An asparagine near the C-terminus of the target, the arsenate-mycothiol transferase ArsC2 from Desulfovibrionaceae, was the landmark of this binding site. It offered hydrogen bonds at the edge of a largely helical surface where hydrophobic side chains lay among arginines. All structures and binding outcomes here are computed predictions, with no measured affinities behind them.

Target sequence: MDRIRVLFVCRHNSGRSQIAEAFLTRFGQGRFEARSAGTEPTAVDPLVIQAMAEVDVDLRGKAAADVRDLLHDSPPYHYVITTSGPDVLKDLPQLPARTARLNWAFPDPEYVTGSKDEQLAAARAIRDDIRTQVIRFLNDF

Starting minibinder, 65 residues: NESDEEDEEEFKQLLKRATDYLDKGKKDEEKGKKIIKDLEKFKEEHEGKYNLKFIIKLLKDKIKQ

Predicted structure:
Amino acid sequence: MDRIRVLFVCRHNSGRSQIAEAFLTRFGQGRFEARSAGTEPTAVDPLVIQAMAEVDVDLRGKAAADVRDLLHDSPPYHYVITTSGPDVLKDLPQLPARTARLNWAFPDPEYVTGSKDEQLAAARAIRDDIRTQVIRFLNDF
Amino acid sequence: NESDEEDEEEFKQLLKRATDYLDKGKKDEEKGKKIIKDLEKFKEEHEGKYNLKFIIKLLKDKIKQ
């Protein structure tokens, strides 16, 4: 059976979409090919690296990718899922007709302020919310 | 409706318990069985409004490893 191809998209590919990619890969039981990208890619946020290491996911050295580079891949993705808010779908390049578009809005961990402990707590909360949403998605398969 | 919001919050908390167990929990069969029991009770109480098939399978598989 061919794997279901899913592309997670946020603005920077520095947190939310990286987290979603990792959890779909971990829990998808080999049924999914998950990738992530950004519309303005930068680098994986150190707080996200730390929060994901706590659940045994190593994102050190993982590169951010540009969504425009990945949407030309063949075969096309079955799902493009935005993780950064409802308006991001309007800014995506033209998607193939077979590709489903979903929007999962999460706060951006990069903009959380406060002490390092407060920033990490927020990153953990965002990580856990994304994990829950990935499981909700998987329950439909 | 406040009842729907309470159900959604309980669902999220049950999924968080389950995924925390899957990600970090040592193989504690009694803890895993308790989580499965609570998920199955939630499913029964809500007459199939919530799909929990996938997460219950993951928990059962972990317990048997």

That asparagine, target N139, was hydrogen-bonded to the binder's backbone at loop residue N51 and at F54 and I55 in helix 3. Binder helix 1 laid F11, L15, T19 and L22 against the target and added salt bridges, including those from E8 to target R136 and from D23 to target R26 and R131. Each mutant was made from the current lead and compared with it, beginning with this design.

The first mutant, F11R with K53H, was predicted to weaken binding. Binder F11 had rested against target R136, while K53 in helix 3 only grazed target N139. The mutant could not be placed reliably on the target. Setting one arginine beside another may have caused repulsion, but the two substitutions were not separated.

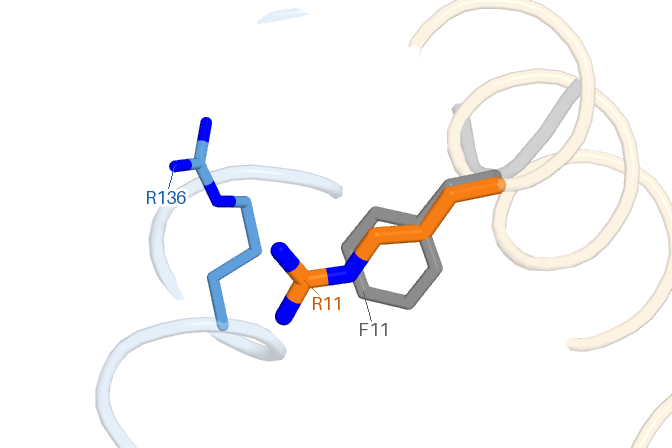
Binder F11R beside target R136, with the old side chain in gray, the new one in orange and the target in blue. Each close-up shows one of several predicted models, with close polar atoms joined by dashes; the description keeps to bonds found in a majority of the models.

N51K left predicted binding about the same and was not kept. The lysine preserved the binder loop's backbone hydrogen bond to target N139 and added a salt bridge to target D140, but gave up the asparagine's bond to the N139 backbone. Gain and loss may have cancelled.

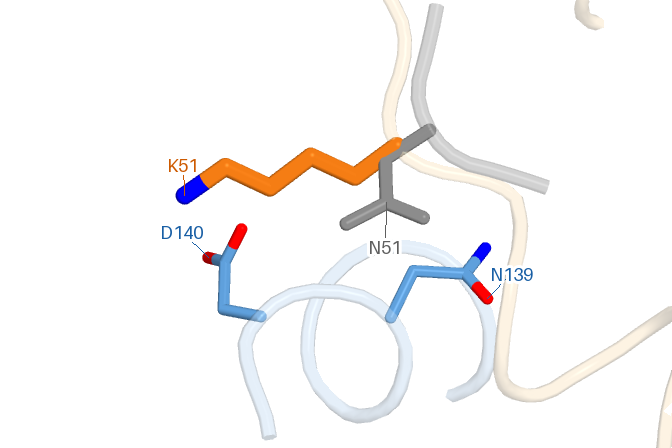
Binder N51K with target N139 and D140.

Together, D20E, N51S and F54N came out far behind in the prediction. Binder D20 had paired with target R131, N51 had bonded to target N139, and the F54 ring had lain against target F27, Q29, L138 and N139. No dependable bound arrangement emerged, so the loss could not be traced to any one substitution.

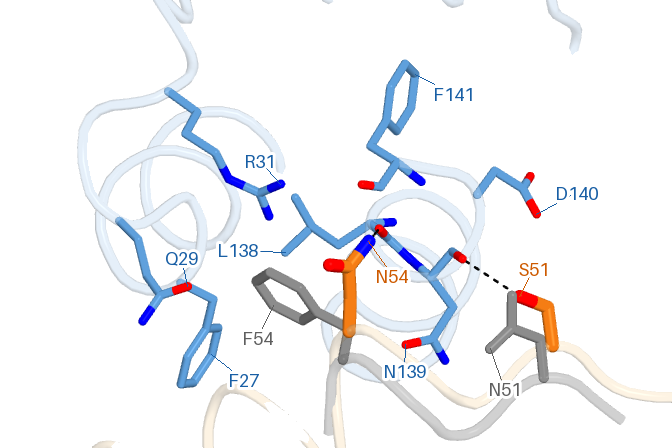
Binder F54N and N51S among target F27, Q29, L138, N139 and D140.

T19G, in helix 1, was expected to enhance affinity and became the current lead. The threonine had touched target I135 and hydrogen-bonded to target R131. Glycine bonded to R131 through its backbone, as binder K16 now did too, and binder L15 reached target R136. Although glycine usually destabilizes a helix, removing the side chain may have let this one settle closer.

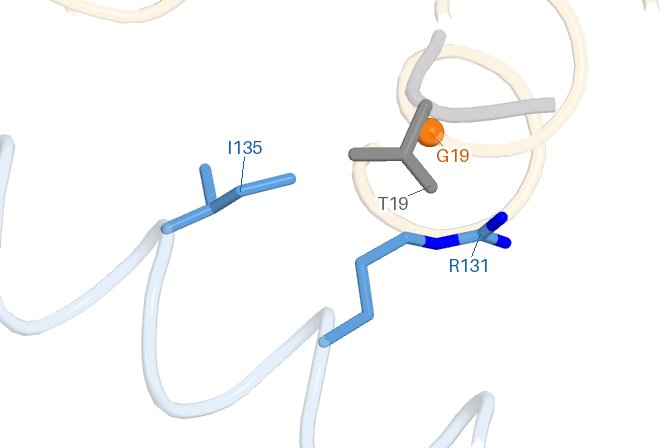
Binder T19G facing target R131 and I135.

With I36V, the prediction hardly moved, and the current lead stood. Neither side chain at this helix 2 position made lasting contact with the target. Binder K24 stopped touching target V55, apparently at little cost.

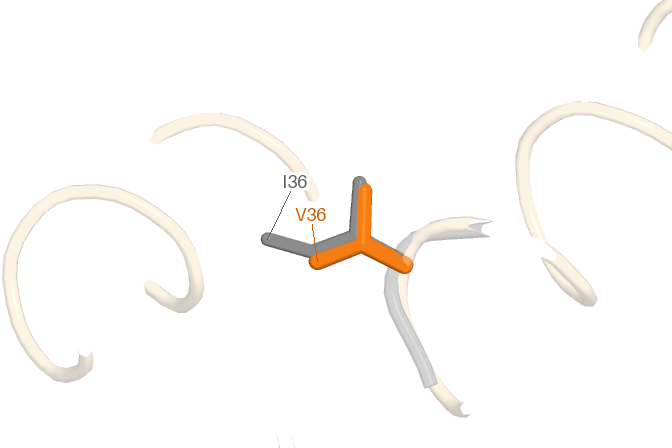
Binder I36V, with no target residue near enough to draw.

The pair K16D and L52V was predicted to strengthen binding, and both were carried forward. In helix 1, binder K16 had formed a salt bridge with target D128 while sitting near the positive target R131. Aspartate reversed this, pairing with R131 and lying near the negative D128, while binder D20 withdrew from both. Loop position 52 only brushed target N139 before and after, so the charge reversal seemed the likelier cause, though it was not tested alone.

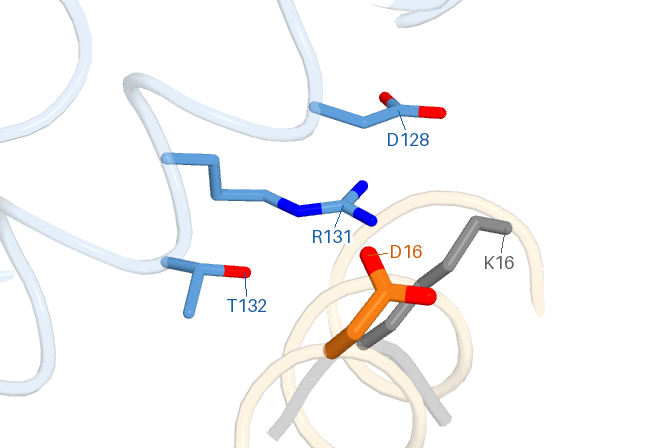
Binder K16D near target D128, R131 and T132.

I55M was expected to reduce affinity sharply. Methionine in helix 3 kept the contact with target I135 and the backbone bond to target N139, but no longer nestled against N139. Binder L15 also lost target I135, and binder F54 shifted from target G28 to F27. The longer side chain may have fitted poorly and displaced its neighbours.

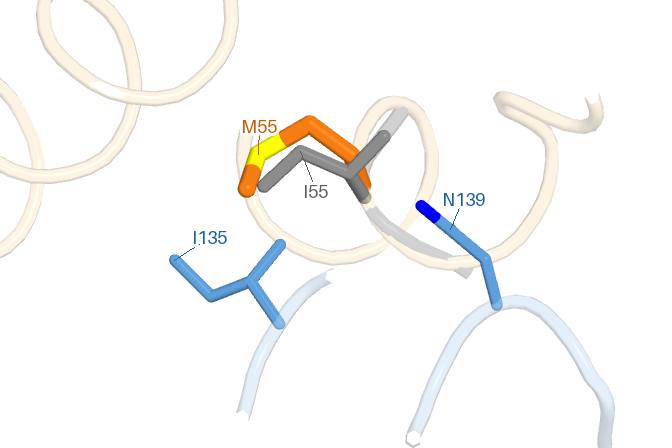
Binder I55M against target I135 and N139.

The mutant carrying E8W and D23F fell far behind in the prediction. Binder E8 lost its salt bridge to target R136, and binder D23 lost those to target R26 and R131. The new rings lay against the same arginines, and the phenylalanine also met target F23, F27 and V55. Aromatic contact apparently could not replace charge pairing at one or both of these helix 1 positions.

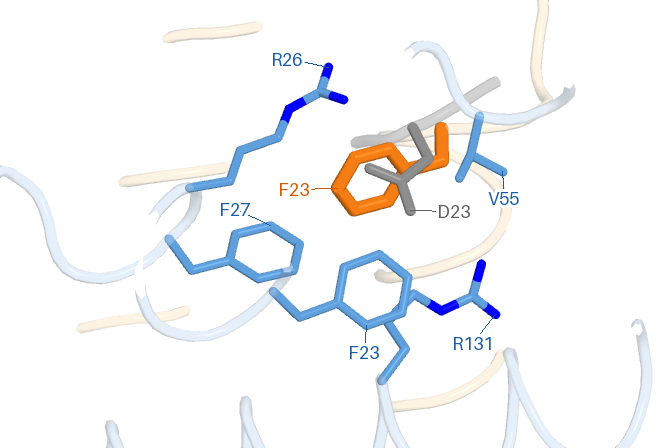
Binder D23F amid target F23, R26, F27, V55 and R131.

Combining K12T with L22K was predicted to weaken binding greatly. In helix 1, K12 had only skimmed target T132, whereas L22 had leaned on target F27. The mutant's placement was too uncertain to read contacts from. A charge in place of that hydrophobic contact was a plausible cause, but K12T could not be excluded.

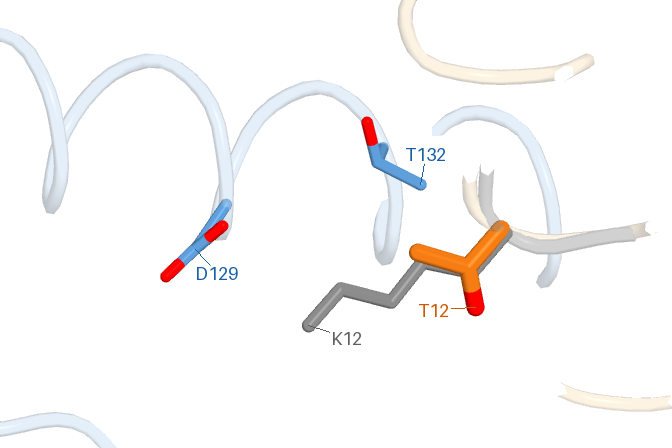
Binder K12T near target D129 and T132, with the mutant laid onto the earlier design's pose.

F11Y, D23E and F54A together came out level in the prediction and were not adopted. Binder Y11 added a hydrogen bond to target N139, while E23 kept the salt bridge to target R131, lost the one to target R26 and approached the negative target D128. Binder A54 gave up target G28 and Q29 but held its backbone bond to N139. Opposing effects may have been hidden in the total.

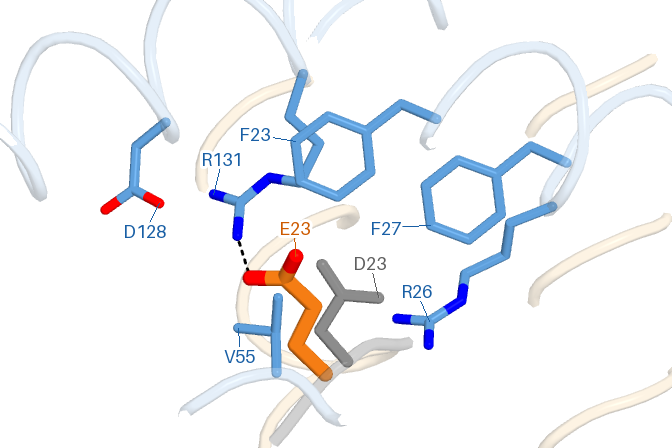
Binder D23E with target F23, R26, V55, D128 and R131.

L58K was expected to reduce affinity. The helix 3 leucine had touched target F27 and Q29, and lysine retained only F27. Binder F54 also slipped from target G28 and Q29 toward F27, and binder I55 packed less closely against target N139. This patch seemed to prefer a nonpolar partner.

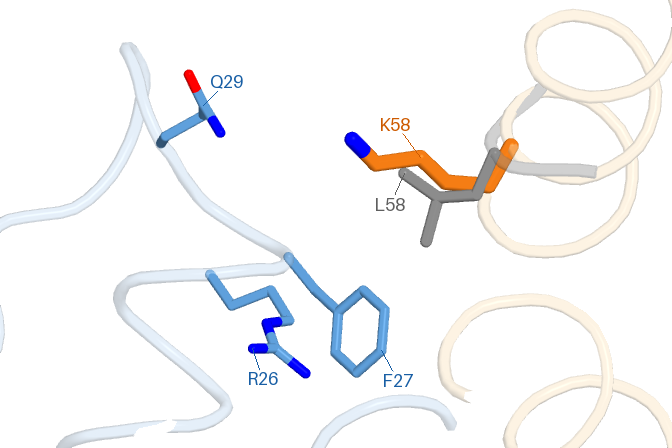
Binder L58K beside target R26, F27 and Q29.

A large drop in predicted affinity followed L15F, G19R and F54I. Binder L15 had fitted against target T132, I135 and R136, G19 had bonded to target R131, and F54 had spanned target G28, Q29, L138 and N139. No trustworthy complex was obtained. Added bulk on helix 1 and a positive charge facing R131 were reasonable suspects, though no substitution was isolated.

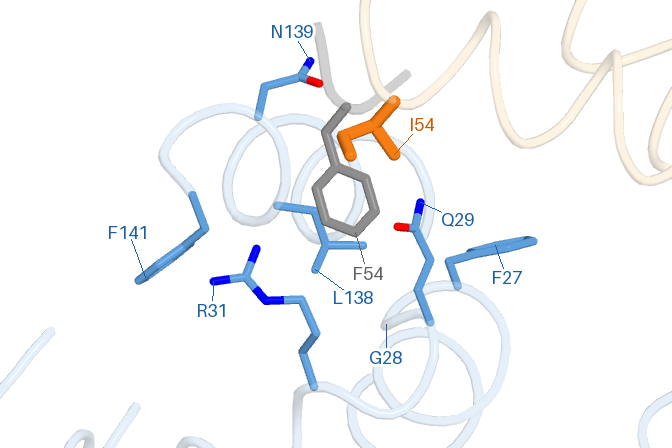
Binder F54I near target G28, Q29, L138 and N139.

F54S made little difference to predicted binding, so the current lead stayed. Serine lost most of the ring's contacts but kept the backbone bond to target N139 and added a hydrogen bond to the backbone of target L138. Binder D61 replaced K57 as a partner for target Q29. Polar contacts may have made up for the missing ring.

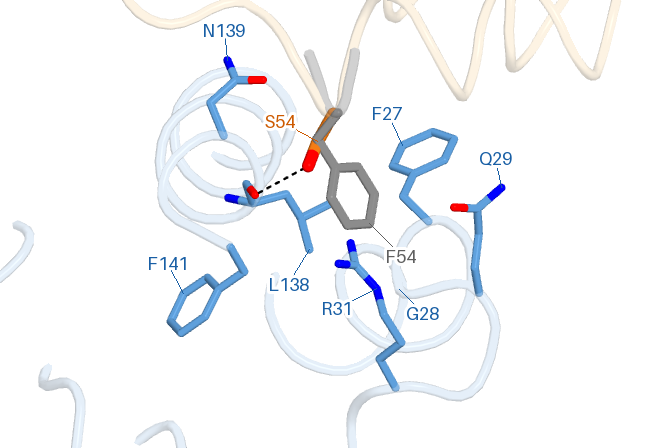
Binder F54S near target Q29, L138 and N139.

At the same position, F54D was predicted to weaken binding severely. Aspartate kept the backbone bond to target N139 and even formed a salt bridge with target R31. The losses elsewhere matched those seen with serine, so the contacts did not explain the result. One possibility was the cost of stripping water from a carboxylate.

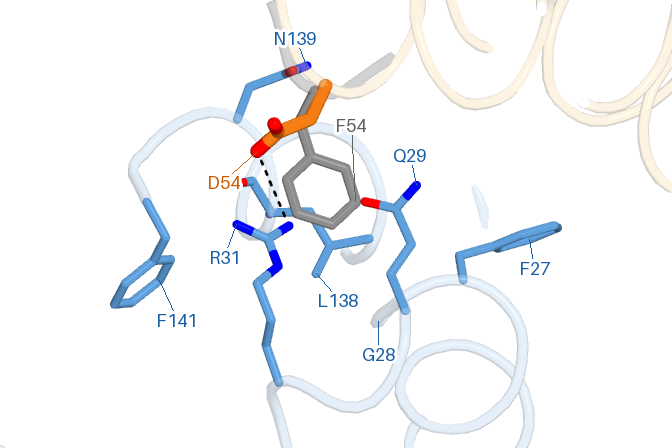
Binder F54D near target R31, L138 and N139.

E8W on its own came out far behind in the prediction. Tryptophan lay against target R136 in place of the salt bridge, while binder F11 lost R136 and binder L15 lost target I135. This substitution was thus damaging even without D23F, probably because it removed a complementary charge and crowded its neighbours.

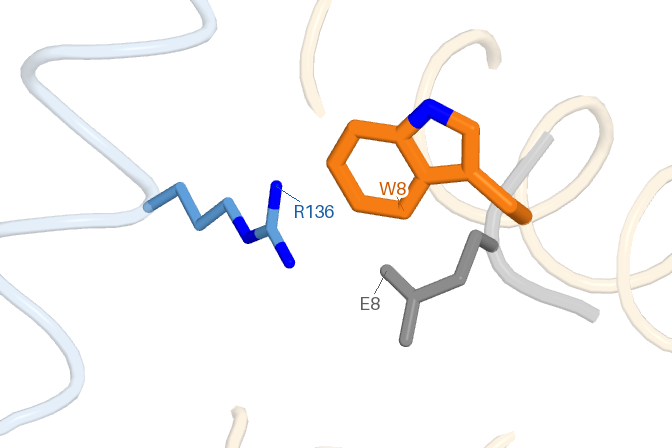
Binder E8W next to target R136.

I55V was predicted to strengthen binding and entered the current lead. Like isoleucine, valine touched target I135 and N139 and kept the backbone bond to N139. Binder F54 gained target F141 and binder D61 bonded to target Q29, although binder L15 lost I135. Set beside the methionine result, this suggested that a compact, beta-branched side chain seated helix 3 best.

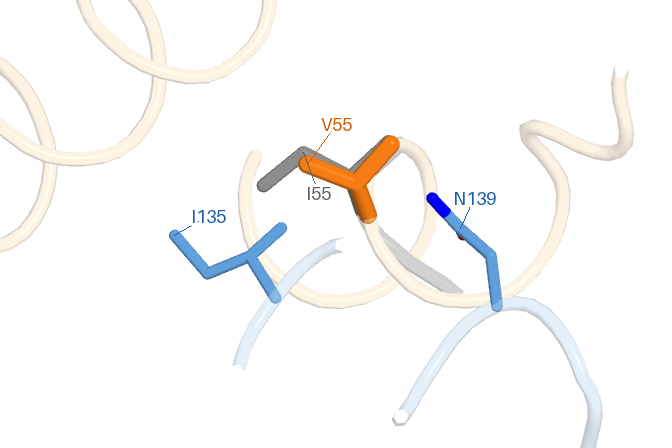
Binder I55V against target I135 and N139.

Expected affinity was essentially unchanged by F54R, which was not retained. Arginine held on to target L138 and N139 and hydrogen-bonded to the backbone of target F141, perhaps offsetting the lost ring contacts and its nearness to the positive target R31.

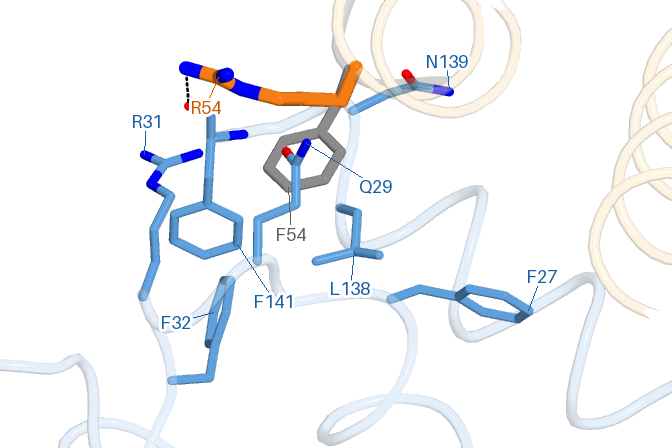
Binder F54R among target R31, L138, N139 and F141.

The mutant with F11Y, G25P and N51K came out ahead in the prediction, and all three were kept. Binder Y11 stayed against target R136 and added a hydrogen bond to target N139. Binder K51 kept its backbone bond to N139, this time without a salt bridge to target D140. P25 made no lasting target contact but may have stiffened its binder loop. F11Y and N51K had each appeared in a neutral mutant, so the gain could be assigned only to the combination.

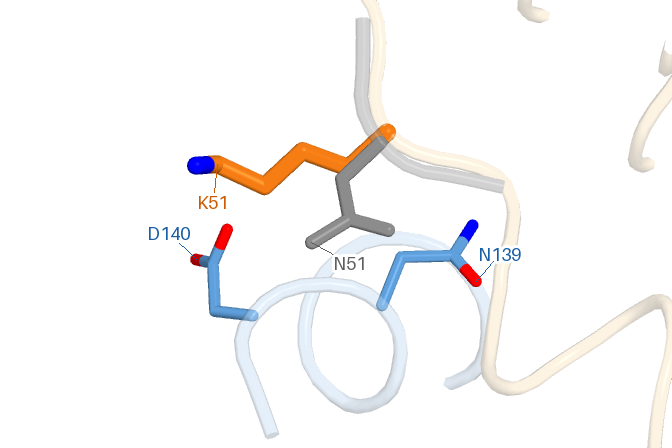
Binder N51K alongside target N139 and D140.

This last mutant was the best design overall and came out far ahead of the start in the prediction. It carried F11Y, K16D, T19G, G25P, N51K, L52V and I55V.

Final sequence: NESDEEDEEEYKQLLDRAGDYLDKPKKDEEKGKKIIKDLEKFKEEHEGKYKVKFVIKLLKDKIKQ

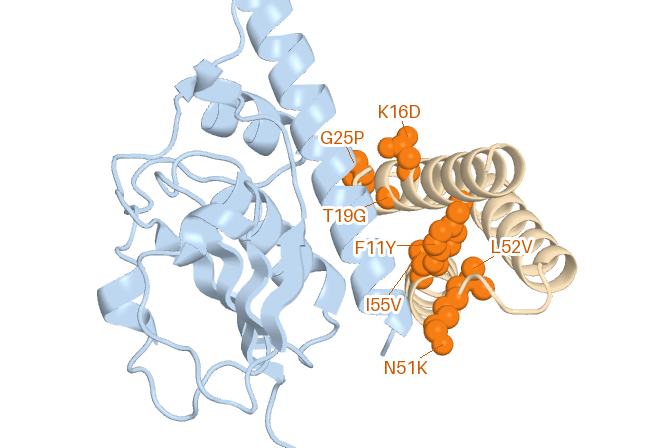
The final complex, with the target in pale blue, the binder in pale orange and the side chains that differ from the start as orange spheres.

The predictions favored a binder that surrounded target N139 with hydrogen bonds, from the backbone at positions 51, 54 and 55 and, in the best design, from tyrosine at 11. They also favored acidic side chains facing the target's arginines: binder E8 for R136, D16 for R131, and D23 for R26 and R131. Of these, only position 8 was probed alone. Between the polar contacts, the preferred binder had glycine at 19, a small branched residue at 55, L15 against target I135, and L22 and L58 against target F27. Binder position 54 was more permissive, with serine or arginine doing about as well as phenylalanine.

The binder residues to avoid, judging by their individual predicted effects, were tryptophan at 8, aspartate at 54, methionine at 55 and lysine at 58. Positive charges at 11, 19 or 22 and phenylalanine at 15 or 23 also looked unfavorable, but that evidence came only from mutants with several substitutions.